# Designing a minibinder against the FMN reductase PA1204

PA1204 is an NAD(P)H-dependent FMN reductase from Pseudomonas aeruginosa. The site addressed here is a short stretch of helix and loop in which hydrophobic side chains lie between charged ones.

Target sequence: MSDDIKVLGISGSLRSGSYNSAALQEAIGLVPPGMSIELADISGIPLYNEDVYALGFPPAVERFREQIRAADALLFATPEYNYSMAGVLKNAIDWASRPPEQPFSGKPAAILGASAGRFGTARAQYHLRQTLVFLDVHPLNKPEVMISSAQNAFDAQGRLLDDKARELIQQQLQALQLWVRRLRG

Starting minibinder, 89 residues: GLGGDSPEEQRIMARLRAKIAAARRRLMELVREAARTGDGKRASDLIDEGANAIYAVAIDLAQKDLSPEVKKRFIEQLKEIYREAKAAQ

Folding the sequences together gives this model.
């Protein structure tokens, strides 16, 4: 078992200037001792189609599956569209969860989100939790990290200006570290 | 016609056969190049590039207005090409 807990950070947004990608970048600098975050790249994952899956896993999907398999925990940063997670995030999950094997199964996780709206992706986070039930992923219940009014919470370089949000992310990562250890037994 | 052999479907299938042939040539070229390198990471990257050429055809095929039976036959051709490439490694 490695000395460090390796977390895979998964942004549910591909656009440049994404608040959720910025939140994950902030999280990299906020990890407690003994934890690190590697960022996933879901940009090359095609739309799921069973005809394509009949051939096997495209290389981008295979790499994502390997990152999940190698991770000790997952950290999702989800935007919110139509009260739910972004389609690109759900698509990546659908691909990565195809048999054989279930790379997601048993993984501890945490969920955060940032949105320009008042609710900080709260509804999307609950939809994601429902998806994770089927995948046998074990997300933290607390703390919840919902960064509202994200246009005010981040500066032009994507750095988090909101000290309370930064503290919550830090607390969530500390809780995730303990959660990983607890689930290992 | 309704049975899937209309002139339009024949044109689609002809273009797919050409794409399959091109993707097979590209994959086999990259597999041979990977065999000549002494760098395992580079060899893996070359194999992935070749696989992406095959998957690009599969993605295109999935979007075509062709019967499931015709699509299945093309998928089996792509699988065979992949097996051929793996045997050459």
């Amino acid at each position: 078992m490695s000395d460090d807990i390796k977390v895979l950070g998964i942004s549910g947004s591909l656009r440049s200037g994404s608040y959720n990608s910025a939140a994950l970048q902030e999280a990299i600098g906020l990890v407690p001792p003994g934890m690190s975050i590697e960022l996933a790249d879901i940009s090359g994952i095609p739309l799921y189609n069973e005809d394509v899956y009949a051939l096997g896993f495209p290389p981008a999907v295979e790499r994502f599956r390997e990152q999940i398999r190698a991770a000790d925990a997952l950290l999702f940063a989800t935007p919110e569209y139509n009260y739910s997670m972004a389609g690109v995030l759900k698509n990546a999950i659908d691909w990565a969860s195809r048999p054989p094997e279930q790379p997601f199964s048993g993984k501890p996780a945490a969920i955060l989100g940032a949105s320009a709206g008042r609710f900080g992706t709260a509804r999307a986070q609950y939809h994601l939790r429902q998806t994770l039930v089927f995948l046998d992923v074990h997300p933290l219940n607390k703390p919840e990290v919902m960064i509202s009014s994200a246009q005010n919470a981040f500066d032009a370089q994507g750095r988090l200006l909101d000290d309370k949000a930064r503290e919550l992310i830090q607390q969530q990562l500390q809780a995730l570290q303990l959660w990983v250890r607890r689930l290992r037994g | 016609g309704l049975g899937g052999d209309s002139p339009e479907e024949q044109r689609i299938m002809a273009r797919l056969r050409a794409k399959i042939a091109a993707a097979r040539r590209r994959l086999m070229e990259l597999v041979r190049e990977a065999a000549r390198t002494g760098d395992g990471k580079r060899a893996s990257d070359l194999i992935d590039e070749g696989a992406n050429a095959i998957y690009a055809v599969a993605i295109d095929l999935a979007q075509k207005d062709l019967s499931p039976e015709v699509k299945k036959r093309f998928i089996e051709q792509l699988k065979e090409i992949y097996r051929e490439a793996k045997a050459a490694q």

On the target, Asp51, Val52, Ala54, Leu55, Pro59 and Arg63 are helical, while Pro46, Asn49, Gly56, Phe57 and Pro58 lie in loops. The binder meets them with its second and third helices. All structures and effects on binding described here come from computation, not measurement.

Each mutant is made from the incumbent, the best design so far, and compared with it.

## Helix 2 and the surface around target Leu55

The first mutant combines Ile54Met and Tyr55Trp in helix 2, and it ranks worse than the starting design. Binder Tyr55 lies across target Val52 and the run from Leu55 to Pro59, hydrogen bonding to the backbone of Gly56 and Phe57. Tryptophan gives up the Val52 contact and the Phe57 bond. Binder Asp48 also leaves target Pro59, although binder Ala58 now meets target Leu55. The larger ring may fit less well, but the substitution at binder position 54, which only grazes the target, could share the blame.

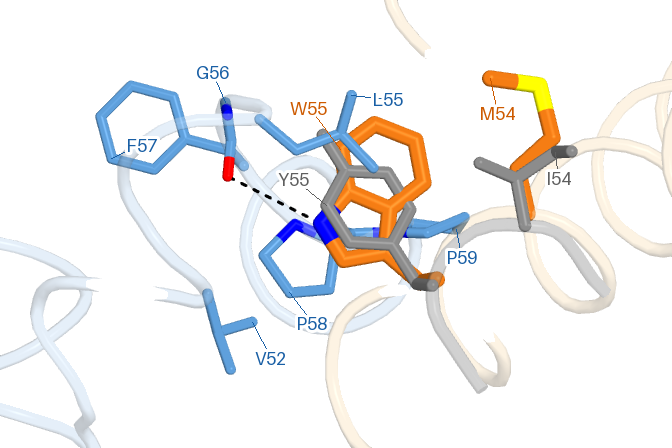
Tyr55Trp and Ile54Met beside target Val52 and Leu55 to Pro59, with old side chains in gray, new ones in orange and target residues in blue. These views use one predicted model apiece and draw its polar contacts as dashes; the text goes by what most predictions agree on, which may be fewer bonds.

Lys41Arg with Asn52Asp is predicted to be neutral, so the starting design stays. Neither side chain at binder position 41 holds a lasting contact, and aspartate rests on target Pro59 as the similarly shaped asparagine does.

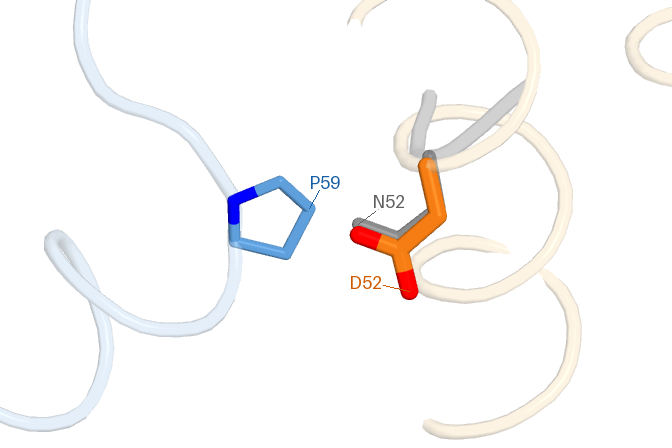
Asn52Asp next to target Pro59.

Leu2Asn with Leu78Met ranks slightly better and becomes the incumbent. Binder position 2 is in a loop with no stable contact, while position 78 in helix 3 leans on target Leu55 before and after. Flexible methionine may settle around that leucine a little better, though the two substitutions are not tested apart.

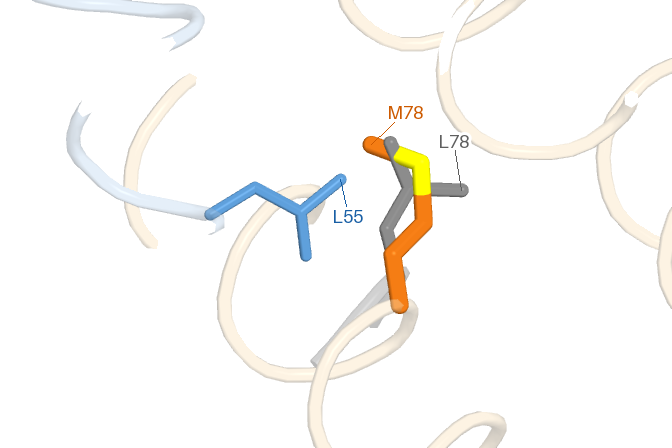
Leu78Met next to target Leu55.

## The flanks, from target Asp51 to Arg63

With Ala58Gln and Ala62Phe in helix 2, predicted affinity decreases sharply. In the incumbent, binder Ala58 just brushes target Val52 and Leu55, and binder Ala62 sits against target Asp51. The mutant cannot be placed reliably, which may mean there is too little room here for one or both larger side chains.

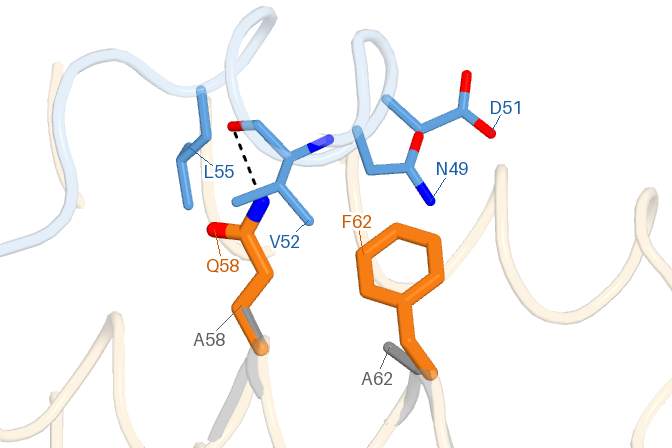
Ala62Phe and Ala58Gln near target Asn49, Asp51, Val52 and Leu55, with the incumbent superposed on the mutant's pose.

The Asp48Trp and Lys79Met mutant ranks far worse. Binder Asp48 in helix 2 ordinarily touches target Pro59 and forms a salt bridge with Arg63. Binder Lys79 in helix 3 hydrogen bonds to the backbone of target Ala54 and lies along Leu55. Neither replacement can make the same polar interaction, a plausible cause, but the mutant's pose is too uncertain to interpret.

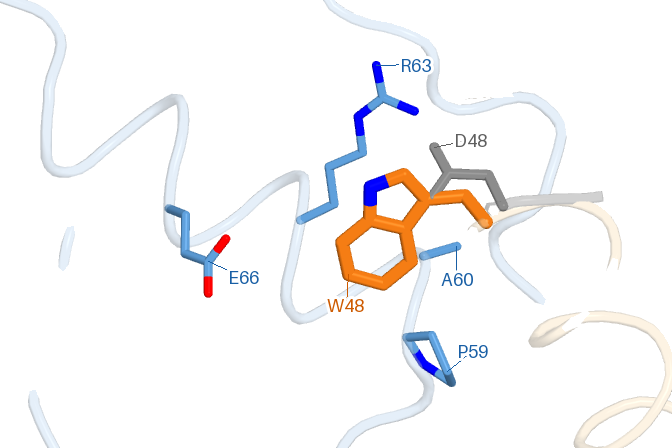
Asp48Trp near target Pro59, Ala60, Arg63 and Glu66, with the incumbent superposed on the mutant's pose.

Ile75His, alone in helix 3, is predicted to be deleterious. Isoleucine covers target Ala54 and Leu55, whereas histidine keeps only Leu55, and the binder shifts. Binder Asp48 and Asn52 come off target Pro59, and binder Tyr55 comes off target Leu55. Binder Lys41 gains a salt bridge to target Asp41 and a hydrogen bond to Ser43, but binder Asp45 approaches that same negative charge. An aliphatic side chain at position 75 seems to help hold both helices in register.

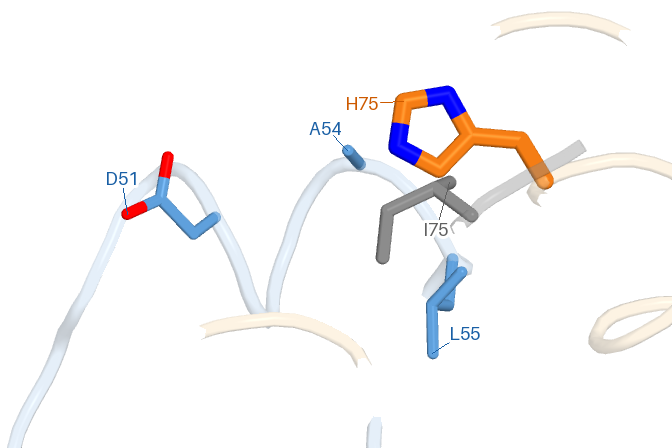
Ile75His beside target Asp51, Ala54 and Leu55.

The single mutant Lys79Tyr is predicted to bind much more weakly. No dependable pose emerges to compare with the lysine's contacts. The likely explanation is that a rigid ring cannot imitate a slender chain that runs along target Leu55 and delivers an amine to the Ala54 backbone.

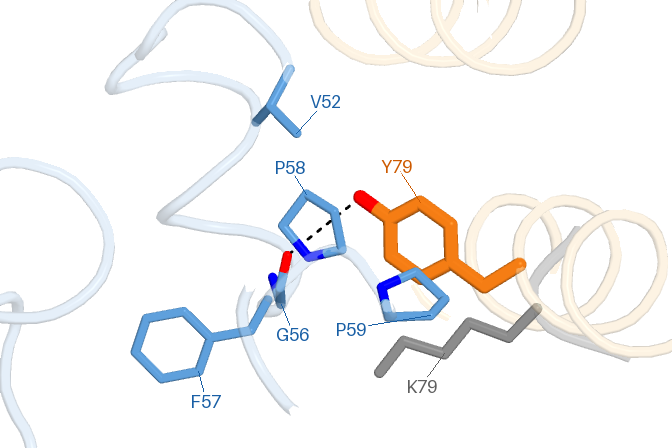
Lys79Tyr with target Val52 and Gly56 to Pro59, the incumbent superposed on the mutant's pose.

## Helix 2 over target Pro58 and Pro59

Pairing Asn52Leu with Tyr55Trp gives a mutant that is far inferior by the score. The contact of binder Asn52 with target Pro59 and the broad footprint of binder Tyr55 give way to an uncertain placement. Both mutants carrying this tryptophan lose ground, which casts suspicion on it without isolating it.

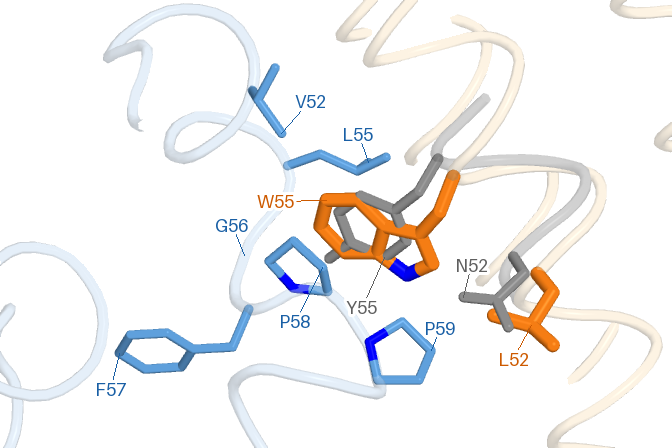
Tyr55Trp and Asn52Leu with target Val52 and Leu55 to Pro59.

Ala51Val leaves predicted affinity about unchanged and is not kept. Valine touches target Pro59 just as alanine does, so the added bulk appears tolerated but finds no new partner.

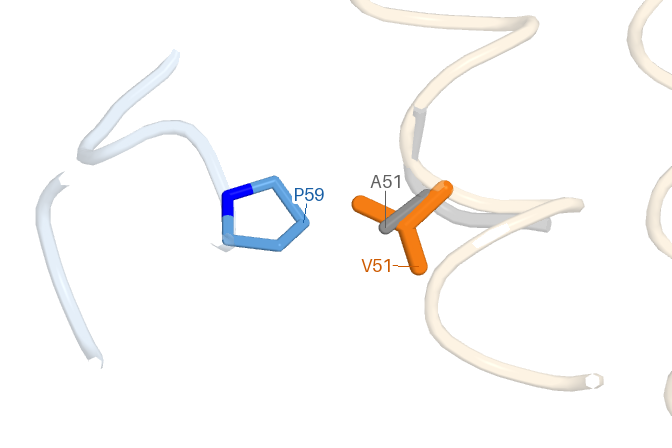
Ala51Val next to target Pro59.

Asp48Tyr together with Tyr55Met is predicted to be strongly deleterious. Binder Tyr48 lies against target Pro59 and Arg63 without the salt bridge, which binder Asp45 takes over. Binder Met55 retains target Leu55, Pro58 and Pro59 but loses Val52, Gly56, Phe57 and the backbone hydrogen bonds. Other losses follow: binder Ala51 from target Pro59, binder Ile75 from target Ala54, and a salt bridge between binder Lys71 and target Asp51. A thin chain probably covers this loop less well than a ring, though either substitution may contribute.

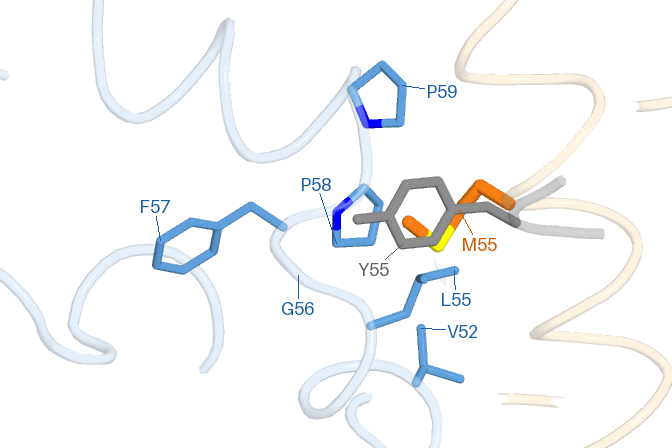
Tyr55Met beside target Val52 and Leu55 to Pro59.

With Ala51Lys and Tyr55Phe, predicted affinity increases, and both pass into the incumbent. Lysine maintains the contact with target Pro59. Phenylalanine covers the same target residues as tyrosine, Val52 and Leu55 to Pro59, without the hydrogen bonds. Those bonds thus look dispensable in this setting, and the ring's fit may be what counts. The gain cannot be assigned to either substitution alone.

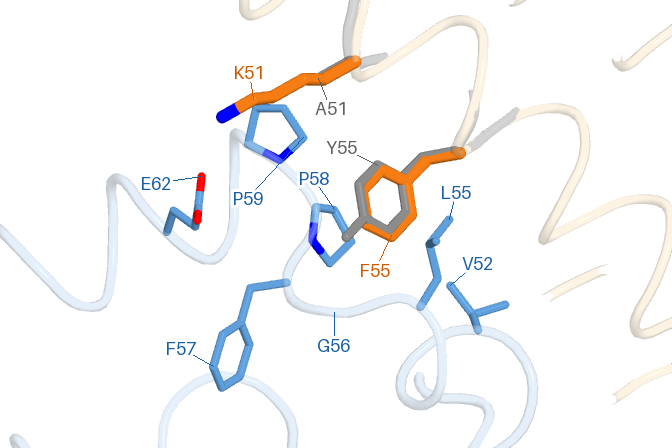
Tyr55Phe and Ala51Lys with target Val52, Leu55 to Pro59, and Glu62.

## Helix 3 and the rim of the site

Tyr82Phe in helix 3 ranks better and is carried forward. Both rings rest on target Leu55, so the contacts do not explain the gain. One possibility is that removing the hydroxyl avoids the cost of partly burying a polar group beside a leucine.

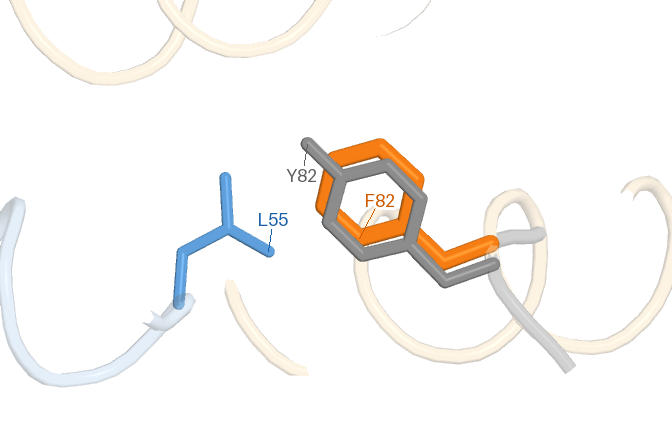
Tyr82Phe next to target Leu55.

Gln77Glu, also in helix 3, ranks level with the incumbent and is dropped. Neither side chain engages the target consistently. Binder Ala62 gains a contact with target Asp51, to no evident benefit.

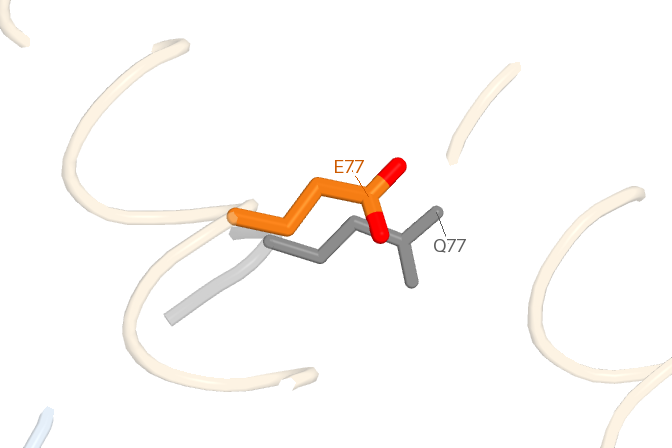
Gln77Glu, with no target residue near enough to be drawn.

The mutant carrying Ala62Ser and Phe82Ile probably ranks worse, and the incumbent stands. Binder Ala62 only skims target Asn49, Asp51 and Val52, whereas serine hydrogen bonds to Asn49 and presses on Asp51. Isoleucine still reaches target Leu55, and binder Lys41 comes near the like charge of target Arg63. That repulsion or the missing ring may outweigh the new bond, which must also compete with water.

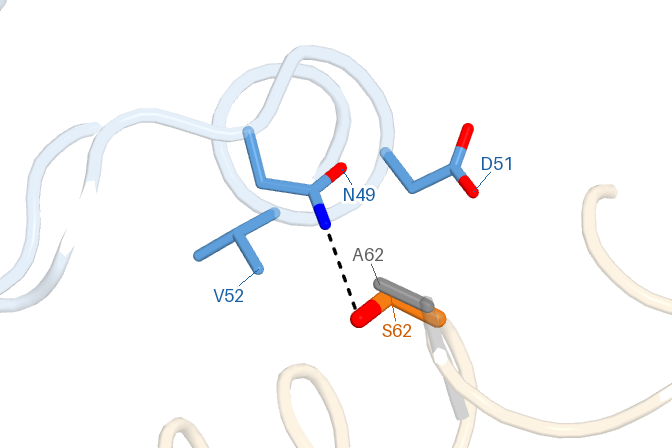
Ala62Ser beside target Asn49, Asp51 and Val52.

Lys41Glu in helix 2 is predicted to be neutral and is not adopted. Neither residue makes a persistent contact, so charge reversal seems to matter as little as the earlier arginine.

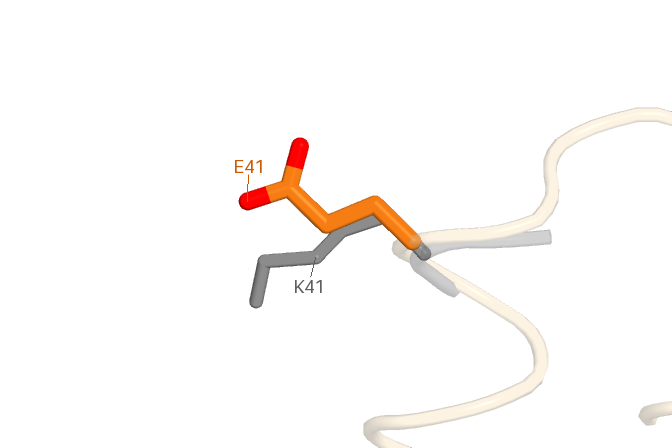
Lys41Glu, with no target residue close enough to show.

Asn52Tyr with Lys79Phe ranks far worse. Binder Tyr52 keeps target Pro59 and adds Pro58 and a hydrogen bond to the Gly44 backbone. Binder Ala62 gains target Asp51, while binder Lys51 loses target Pro59. Binder Phe79 lies against target Ala54 and Leu55 but cannot donate the lysine's hydrogen bond. That loss would fit every replacement tried at position 79, although the tyrosine may also play a part.

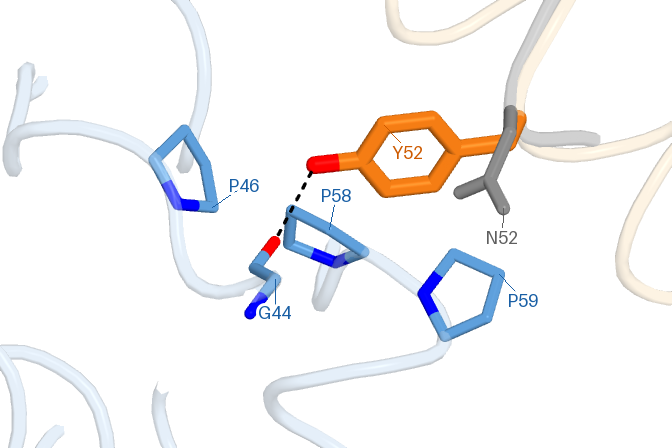
Asn52Tyr beside target Gly44, Pro46, Pro58 and Pro59.

## The whole interface

The best design carries Leu2Asn, Ala51Lys, Tyr55Phe, Leu78Met and Tyr82Phe. It ranks far better than the start, and its interface is predicted with confidence.

Final sequence: GNGGDSPEEQRIMARLRAKIAAARRRLMELVREAARTGDGKRASDLIDEGKNAIFAVAIDLAQKDLSPEVKKRFIEQMKEIFREAKAAQ

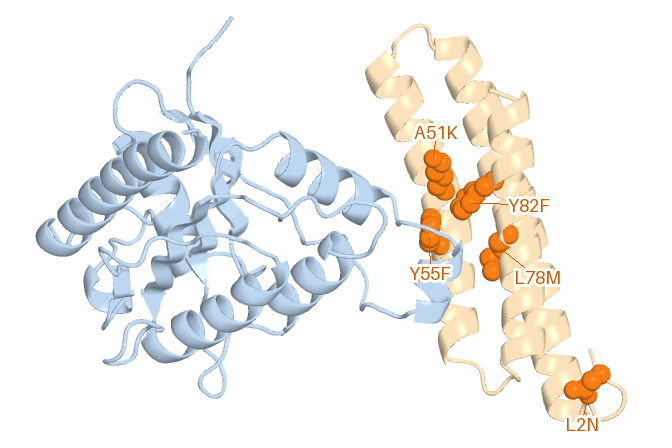
The final complex, with the target in pale blue, the binder in pale orange and side chains that differ from the start as orange spheres.

The predictions favor a hydrophobic cover over target Leu55 and its neighbors. On helix 2, that means a phenyl ring at binder position 55, with binder Ile59 against target Pro46 and Val52. On helix 3, binder Ile75, Met78 and Phe82 surround target Leu55 with nonpolar surface.

Polar contacts border this patch. The best supported is binder Lys79 reaching the backbone of target Ala54. Binder Asp48 pairs with target Arg63 and binder Lys71 with target Asp51, though neither is tested alone. Binder positions 51 and 52 rest on target Pro59 and tolerate some variation.

The predictions disfavor histidine at binder position 75 and aromatic or nonpolar replacements for Lys79. On the evidence of paired substitutions only, they also disfavor tryptophan or methionine at 55 and bulky side chains at 48, 52, 58 and 62. An extra hydrogen bond at the rim does not by itself signal a better design.